User: The target is a bacterial polymerase nucleotidyl transferase domain-containing protein: MFTVEQRDALRERVLALAEDDGRIVAGAAVGSLALGGGDRFSDLDLTFAVADGVPVAEVLDDWTRTLSHESGAVQLVDLERAPTIYRVFLLRDALQFDLSLTPAARFAPAGPRWRTLFGDIVESQARAPKPPAAGDLFGWGVIYGLHARTCIERGRVWQAEHYVGAVRDHALSLACLRRDLPAVQARGYDDLPADALSAFDGTHVESLDPERLRGALSAGMRRLLGEARDANLSGVDAVAERLAGLP

The starting nanobody is: EVQLVESGGGVVQPGGSLRLSCAASGFTLASDYVYWYRQAAGIERELIASINSDDITKYVDSVKGRFTISRDNSENTMYLQMNSLRAEDTGLYYCAKLEVKTYGGSILRRTAHLVWGQGTLVTVSS

The predicted pose of the binder on its target:
């Protein structure tokens, strides 16, 4: 397992790469370490601005060769959200490093966990992440509940487990959303009140036995409807009527 | 003042060859990031080749094995040798250089942008 000293050393090396690379004009810390909230388990997340017109991928590939050679970094996955490229690295002792590069014209905070280290942001490009819409969480939760029921009836128990989990997660995300807790990637689930969490008893799939799946689905659908009602979503009672009598 | 002047474009048959030149003035080409871009009608400029300050070259897949970037420091000139030309290689070819400016002597308080030449037209037609 990596140490805080190893993570700090990588941070300093990456900042030195940025200092030595004339193509880089700004940089920022993002994620849990940006605002001093990180711990010994936190990943390293850094983002940099590349001079407009210079290919982001070229800079990223150059840095990847350097980090692989010097630090033993292994590229795990890229995520492209044009014009930004995110590259996730795994280092020795399971240190994760998330690097992103963006053209300078688009360099701005994409969320609240941001600390500019050097250079300028383009304030007109700054944005807050959009939380999922409560109506969409409810609608998709219902769809996944119907899919889970069908999968149980067809004997597709692995696919049923997938959908049962999705129902529970959409209900938990609704519970987070109305409390201004993070709903994406389950980030706020453990911050829900204890009595709210205890209402989810029985929603965990304990086995692929069809009766266990039906029980978990039924509990999950009750929580989904309850959370939608507590969020004052329109049409919840009409949906509940149409679902009445299903297992 | 920094200037880049491309030359060597023209009309060539498919399978033919051309050599483009990029003559630099107002700076020394040998230690800079230098790029070749092309622009076909109705398409944004695309990077096709680059050479960095350590003479490491890179190419996009569509030109690998057919195009070669090089430089001649005694003439302060960069070249793009284009072989096995295809109709889809038709377009305006630009060289570009990264110009870096620092404020107050700090490398971390800098701006950088591409300086472009005027372009040279390459037409590959049967």
């Amino acid at each position: 397992m990596f140490t805080v000293e190893q993570r700090d050393a990588l941070r300093e090396r990456v900042l030195a790469l940025a200092e030595d690379d004339g193509r880089i004009v700004a940089g920022a810390a993002v994620g849990s370490l940006a605002l001093g909230g990180g711990d010994r388990f936190s990943d390293l997340d850094l983002t940099f601005a590349v001079a407009d017109g210079v290919p982001v991928a070229e800079v990223l590939d150059d840095w990847t060769r350097t980090l692989s050679h010097e630090s033993g970094a292994v590229q795990l996955v890229d995520l492209e959200r044009a014009p930004t490229i995110y590259r996730v690295f795994l280092l020795r002792d399971a240190l994760q490093f998330d690097l992103s590069l963006t053209p300078a014209a688009r360099f701005a905070p994409a969320g609240p966990r941001w600390r500019t280290l050097f250079g300028d942001i383009v304030e007109s490009q700054a944005r807050a992440p959009k939380p999922p819409a409560a109506g969409d969480l409810f609608g998709w939760g219902v769809i996944y509940g119907l899919h889970a029921r069908t999968c149980i009836e067809r004997g597709r128990v692995w696919q049923a487990e997938h959908y049962v989990g999705a129902v529970r997660d959409h209900a938990l995300s609704l519970a987070c959303l109305r409390r201004d807790l993070p709903a994406v990637q389950a980030r706020g689930y453990d911050d829900l009140p204890a009595d709210a969490l205890s209402a989810f008893d029985g929603t965990h799939v304990e086995s692929l036995d069809p009766e266990r799946l039906r029980g978990a689905l039924s509990a999950g659908m009750r929580r989904l409807l309850g959370e939608a009602r507590d969020a004052n979503l329109s049409g919840v009672d009409a949906v509940a009527e149409r679902l009445a009598g299903l297992p | 003042e920094v200037q880049l002047v491309e030359s060597g474009g023209g009309v060539v048959q498919p399978g033919g060859s051309l050599r483009l030149s990029c003559a630099a003035s107002g700076f020394t080409l040998a230690s800079d990031y230098v790029y070749w871009y092309r622009q076909a009608a109705g398409i944004e400029r695309e990077l096709i080749a680059s050479i960095n300050s350590d003479d490491i070259t890179k190419y996009v897949d569509s030109v690998k094995g057919r195009f070669t970037i090089s430089r001649d420091n005694s003439e302060n000139t960069m070249y793009l040798q284009m072989n096995s030309l295809r109709a889809e290689d038709t377009g305006l070819y630009y060289c570009a250089k990264l110009e870096v400016k620092t404020y107050g002597g700090s490398i971390l308080r800098r701006t950088a942008h591409l300086v472009w030449g005027q372009g040279t037209l390459v037409t590959v037609s049967s």

All structures and binding effects discussed here are predicted rather than measured.

What does Thr111 to Asp do in the binder's CDR3, numbering each chain sequentially?

Expert: Predicted affinity is essentially unchanged. Thr111 only grazes target Val25, and the aspartate makes no lasting contact, so little seems to be at stake. The starting sequence remains the working design.

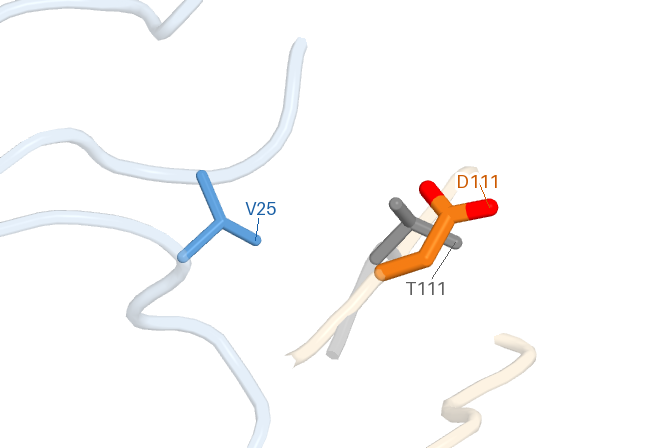
Thr111 to Asp near target Val25, with the old side chain gray, the new one orange and target residues blue. In every panel, a dashed line is a polar contact in that particular model; some don't hold up in repeat predictions, and the text doesn't count them.

User: What about Lys58 to Asn in CDR2?

Expert: Predicted affinity stays about level, and the lysine is kept. Lys58 rests against target Glu58 and forms a salt bridge with target Asp62, but also sits near the target's positive Arg65. Asparagine merely brushes the acidic residues. Losing an attraction and a repulsion together may roughly cancel out.

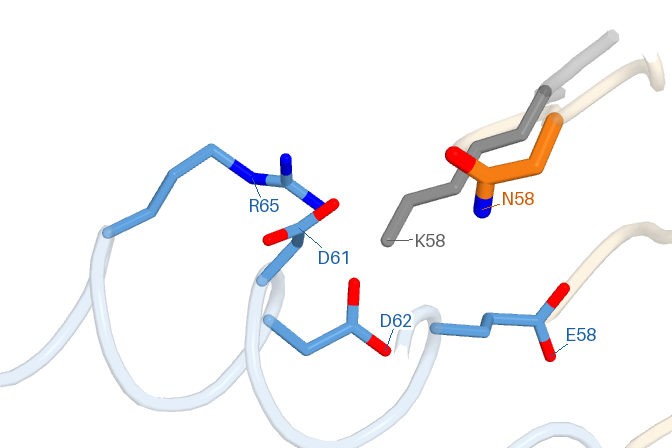
Lys58 to Asn, with target Glu58, Asp61, Asp62 and Arg65.

User: How does Leu114 to Thr in CDR3 fare?

Expert: Predicted affinity falls sharply. Leu114 lies against target Gly53 and Val54, and with threonine the binder has no reliable placement on the target. The shorter, more polar side chain probably cannot cover this nonpolar stretch of loop. Leucine stays.

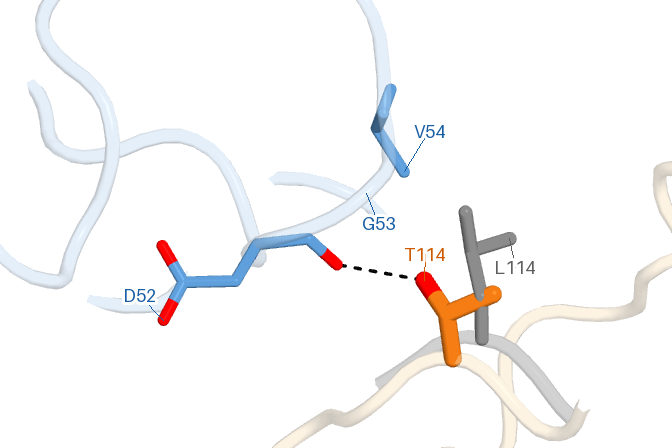
Leu114 to Thr, with target Asp52, Gly53 and Val54.

User: And Tyr33 to Phe in CDR1?

Expert: This mutation is computed to be neutral, so it is not carried forward. Either ring leans on target Arg23, which suggests that the tyrosine hydroxyl adds little in this design.

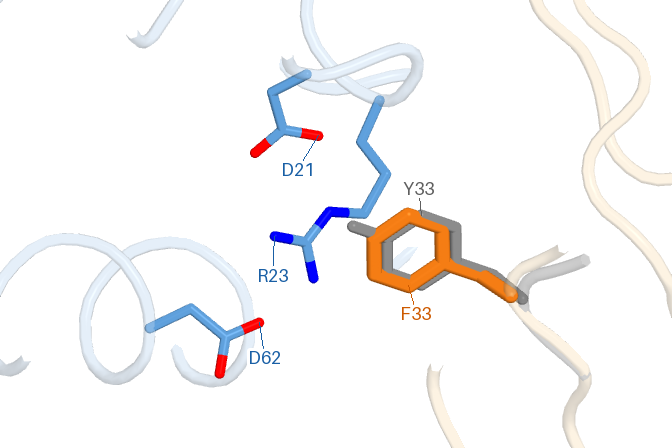
Tyr33 to Phe, with target Asp21, Arg23 and Asp62.

User: What happens with Ala112 to Leu plus Leu114 to Phe, both in CDR3?

Expert: The pair is computed to be strongly unfavorable and is dropped. Ala112 lightly touches target Gly22, Val25 and Ala51, while binder Leu114 covers target Gly53 and Val54. Both replacements are bulkier, and no dependable complex emerges. Crowding is plausible, but either mutation could be responsible.

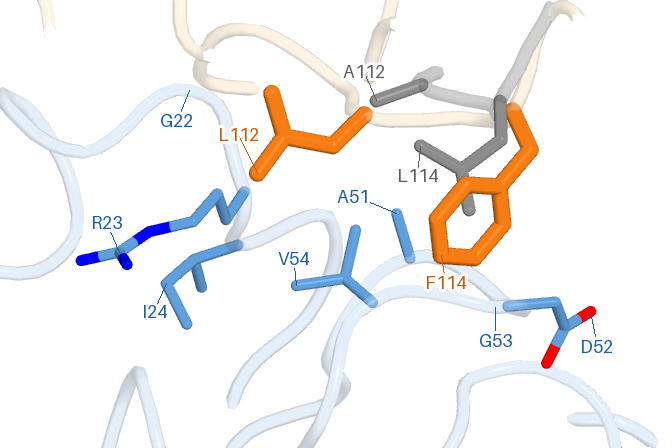
Ala112 to Leu and Leu114 to Phe, laid onto the working design's pose, with target Gly22, Ala51, Gly53 and Val54.

User: What about Tyr35 to Arg in CDR1 with Val100 to Pro in CDR3?

Expert: Predicted affinity falls steeply, with no trustworthy bound arrangement, so neither mutation is adopted. Tyr35 skims target Arg23, Val54, Pro55 and Glu58, and binder Val100 rests on target Gly22. Arginine removes the aromatic ring and might repel target Arg23, while proline might distort CDR3. This candidate cannot tell those possibilities apart.

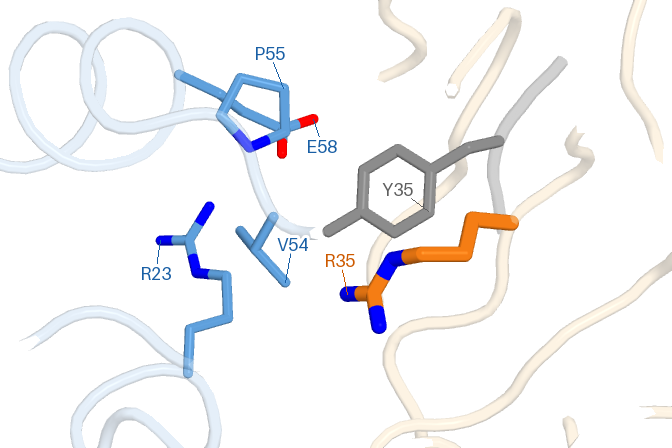
Tyr35 to Arg, with target Arg23, Val54, Pro55 and Glu58.

User: Suppose Leu114 to Phe is paired with Leu98 to Lys, also in CDR3?

Expert: Predicted affinity is far lower than for the working design, which keeps both leucines. Leu98 normally sits against target Arg23, so lysine could bring positive charges together, while phenylalanine may fit poorly in leucine's place at target Gly53 and Val54. The candidate's binding geometry is uncertain. Phenylalanine at 114 also appears alongside Ala112 to Leu, which makes it suspect, but neither candidate isolates it.

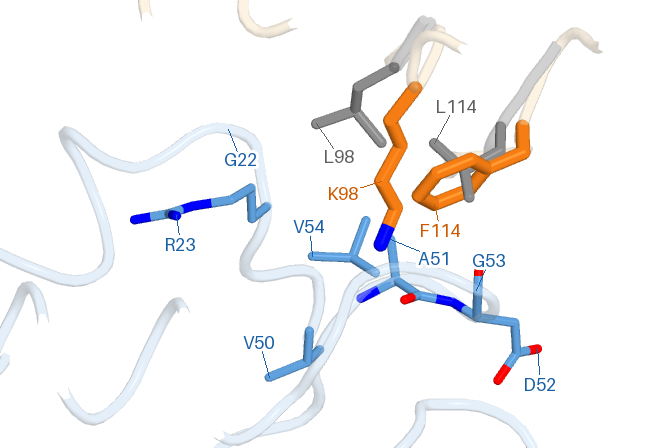
Leu98 to Lys and Leu114 to Phe, laid onto the working design's pose, with target Arg23, Gly53 and Val54.

User: What do Val100 to Tyr and Arg110 to Asp do in CDR3?

Expert: Together they are computed to be highly unfavorable, and neither is kept. Arg110 hydrogen-bonds to the backbone of target Glu19 and Asp21, a donor role aspartate cannot fill. Tyrosine may also be too large for valine's place against target Gly22. No clear binding mode is predicted, and either change could account for that.

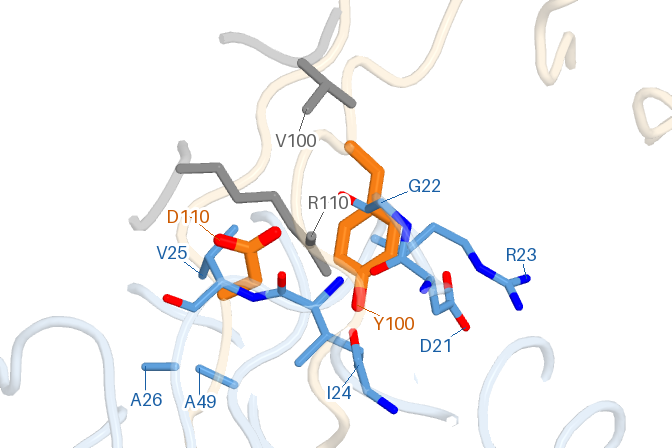
Arg110 to Asp and Val100 to Tyr, laid onto the working design's pose, with target Ala18, Asp21, Gly22 and Ile24.

User: How about Asp32 to Ser in CDR1?

Expert: Predicted affinity rises, and this candidate becomes the working design. Neither residue steadily contacts the target, but binder Tyr33 gains a hydrogen bond to target Asp21, and binder Ile107 settles against target Phe118. The benefit looks indirect, perhaps from a loop adjustment or less negative charge facing an acidic surface.

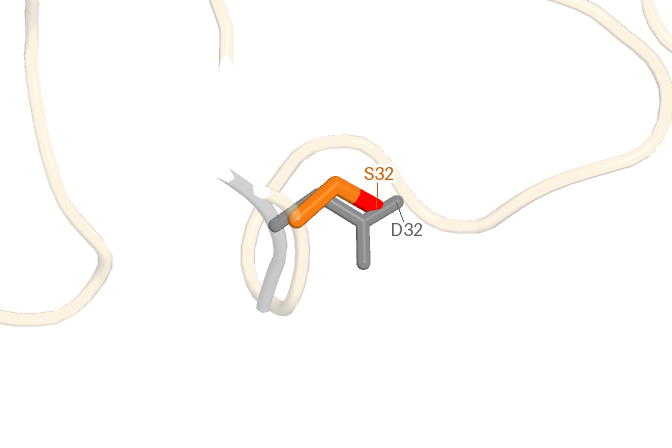
Asp32 to Ser, with no target residue close enough to draw.

User: And Thr111 to Glu in CDR3?

Expert: Predicted affinity hardly moves, so the working design keeps threonine. The faint contact with target Val25 disappears, as does a hydrogen bond from binder Lys58 to the backbone of target Glu58, apparently at little cost.

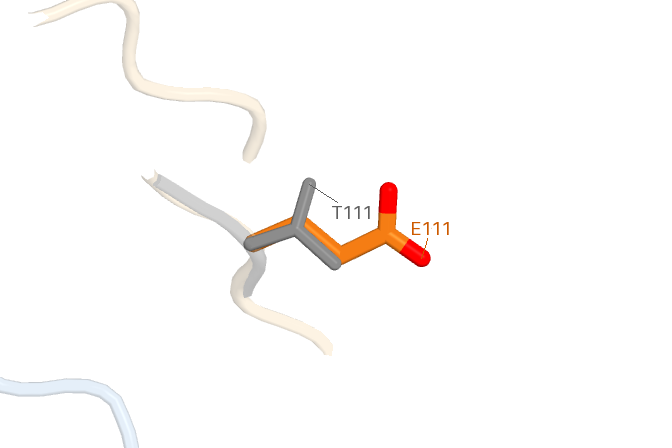
Thr111 to Glu, with no target residue within drawing range.

User: What does Tyr35 to His do in CDR1?

Expert: Predicted affinity is much lower, and tyrosine stays. Its contacts with target Arg23, Val54, Pro55 and Glu58 are light, yet the histidine candidate cannot be placed reliably. Tyrosine's larger ring may fill space or support neighboring side chains, though the contacts alone do not explain so large a loss.

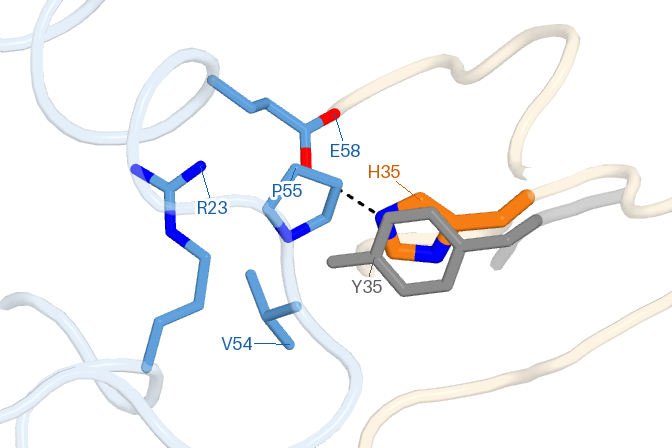
Tyr35 to His, with target Arg23, Val54, Pro55 and Glu58.

User: What about Tyr33 to Glu in CDR1 with Val100 to Leu in CDR3?

Expert: Predicted affinity falls a long way, and the pair is set aside without a credible bound structure. Glutamate removes the ring lying on target Arg23 and could put negative charge near target Asp21, tyrosine's hydrogen-bond partner. Leucine may crowd target Gly22. Their separate contributions are unknown.

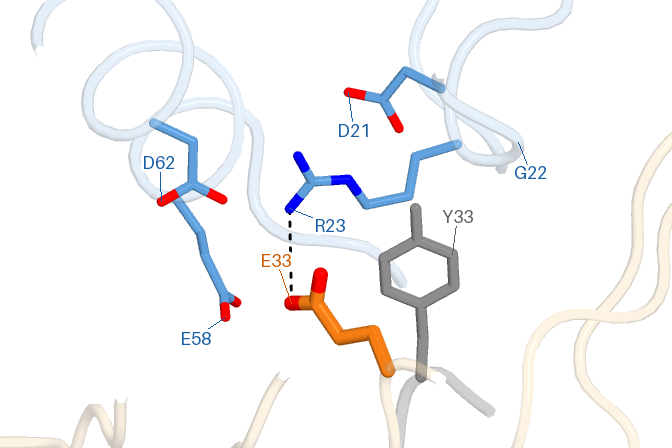
Tyr33 to Glu, with target Asp21, Gly22 and Arg23.

User: How do Ser53 to Pro and Ile56 to Gly fare in CDR2?

Expert: They are computed to be favorable, and both join Ser32 in the working design. Neither position holds a target contact before or after. Nearby, binder Asn52 gains a hydrogen bond to target Asp62, while binder Leu98 and Ile107 lose contact with target Val54 and Phe118, respectively. Proline and glycine may reshape the CDR2 turn, but neither can be credited alone.

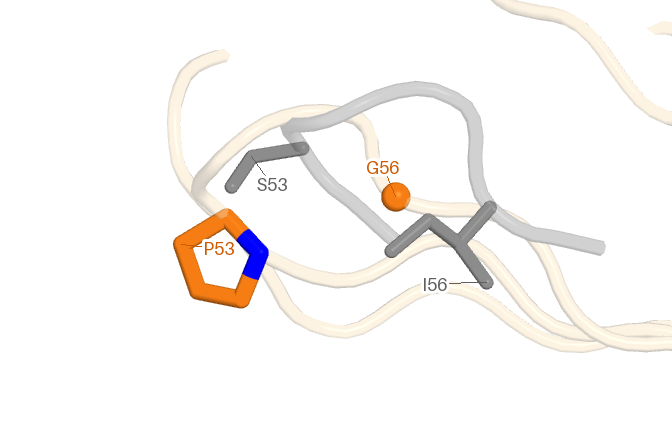
Ser53 to Pro and Ile56 to Gly, with no target residue near enough to show.

User: What does Thr111 to Glu do on this background?

Expert: Predicted affinity is higher, and the mutation enters the working design. Glutamate grazes target Val25 just as threonine does, and binder Lys58 again loses its hydrogen bond to the backbone of target Glu58. These contacts do not explain the gain. Since the same mutation is computed to be neutral before the CDR2 changes, its effect may depend on them.

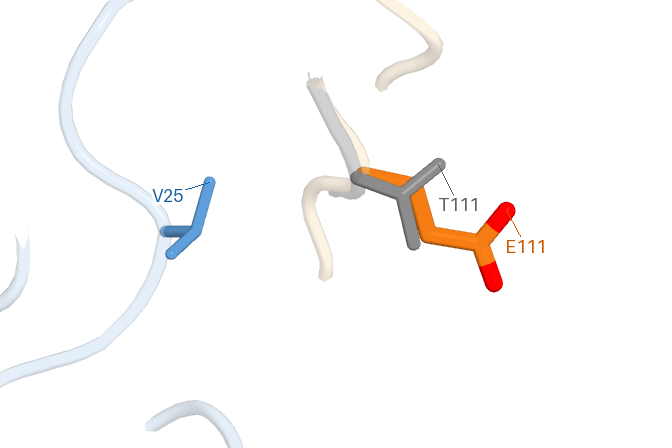
Thr111 to Glu, with target Val25.

User: Which design is best overall?

Expert: It combines Asp32 to Ser, Ser53 to Pro, Ile56 to Gly and Thr111 to Glu. Its predicted affinity is far higher than the starting nanobody's, and its interface is modelled with confidence.

Its sequence is: EVQLVESGGGVVQPGGSLRLSCAASGFTLASSYVYWYRQAAGIERELIASINPDDGTKYVDSVKGRFTISRDNSENTMYLQMNSLRAEDTGLYYCAKLEVKTYGGSILRREAHLVWGQGTLVTVSS

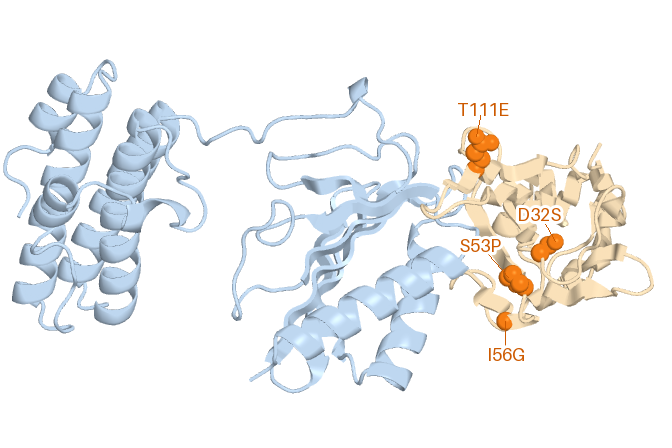
The final complex, with the target pale blue, the binder pale orange and side chains that differ from the start as orange spheres.

User: What does this target want from a binder?

Expert: The predictions favor aliphatic CDR3 side chains against the target's loops: Leu114 on target Gly53 and Val54 and, judging only from paired mutations, Leu98 on target Arg23 and Val100 on target Gly22. In CDR1 they favor tyrosine at 35 and an aromatic ring at 33.

Hydrogen-bond donors complete the modelled interface. Binder Arg110 reaches the backbone of target Ala18, Glu19, Asp21 and Ile24, and binder Tyr37 that of target Gly53. Binder Ser50, Asn52 and Lys58 engage the target's acidic Glu58 and Asp62, although the lysine appears replaceable.

The predictions argue against threonine at binder position 114 and histidine at 35 and, less certainly, against extra bulk or altered charge in this core. They favor preserving it while adjusting positions with little direct contact: serine at 32, proline at 53 with glycine at 56, and, on that background, glutamate at 111.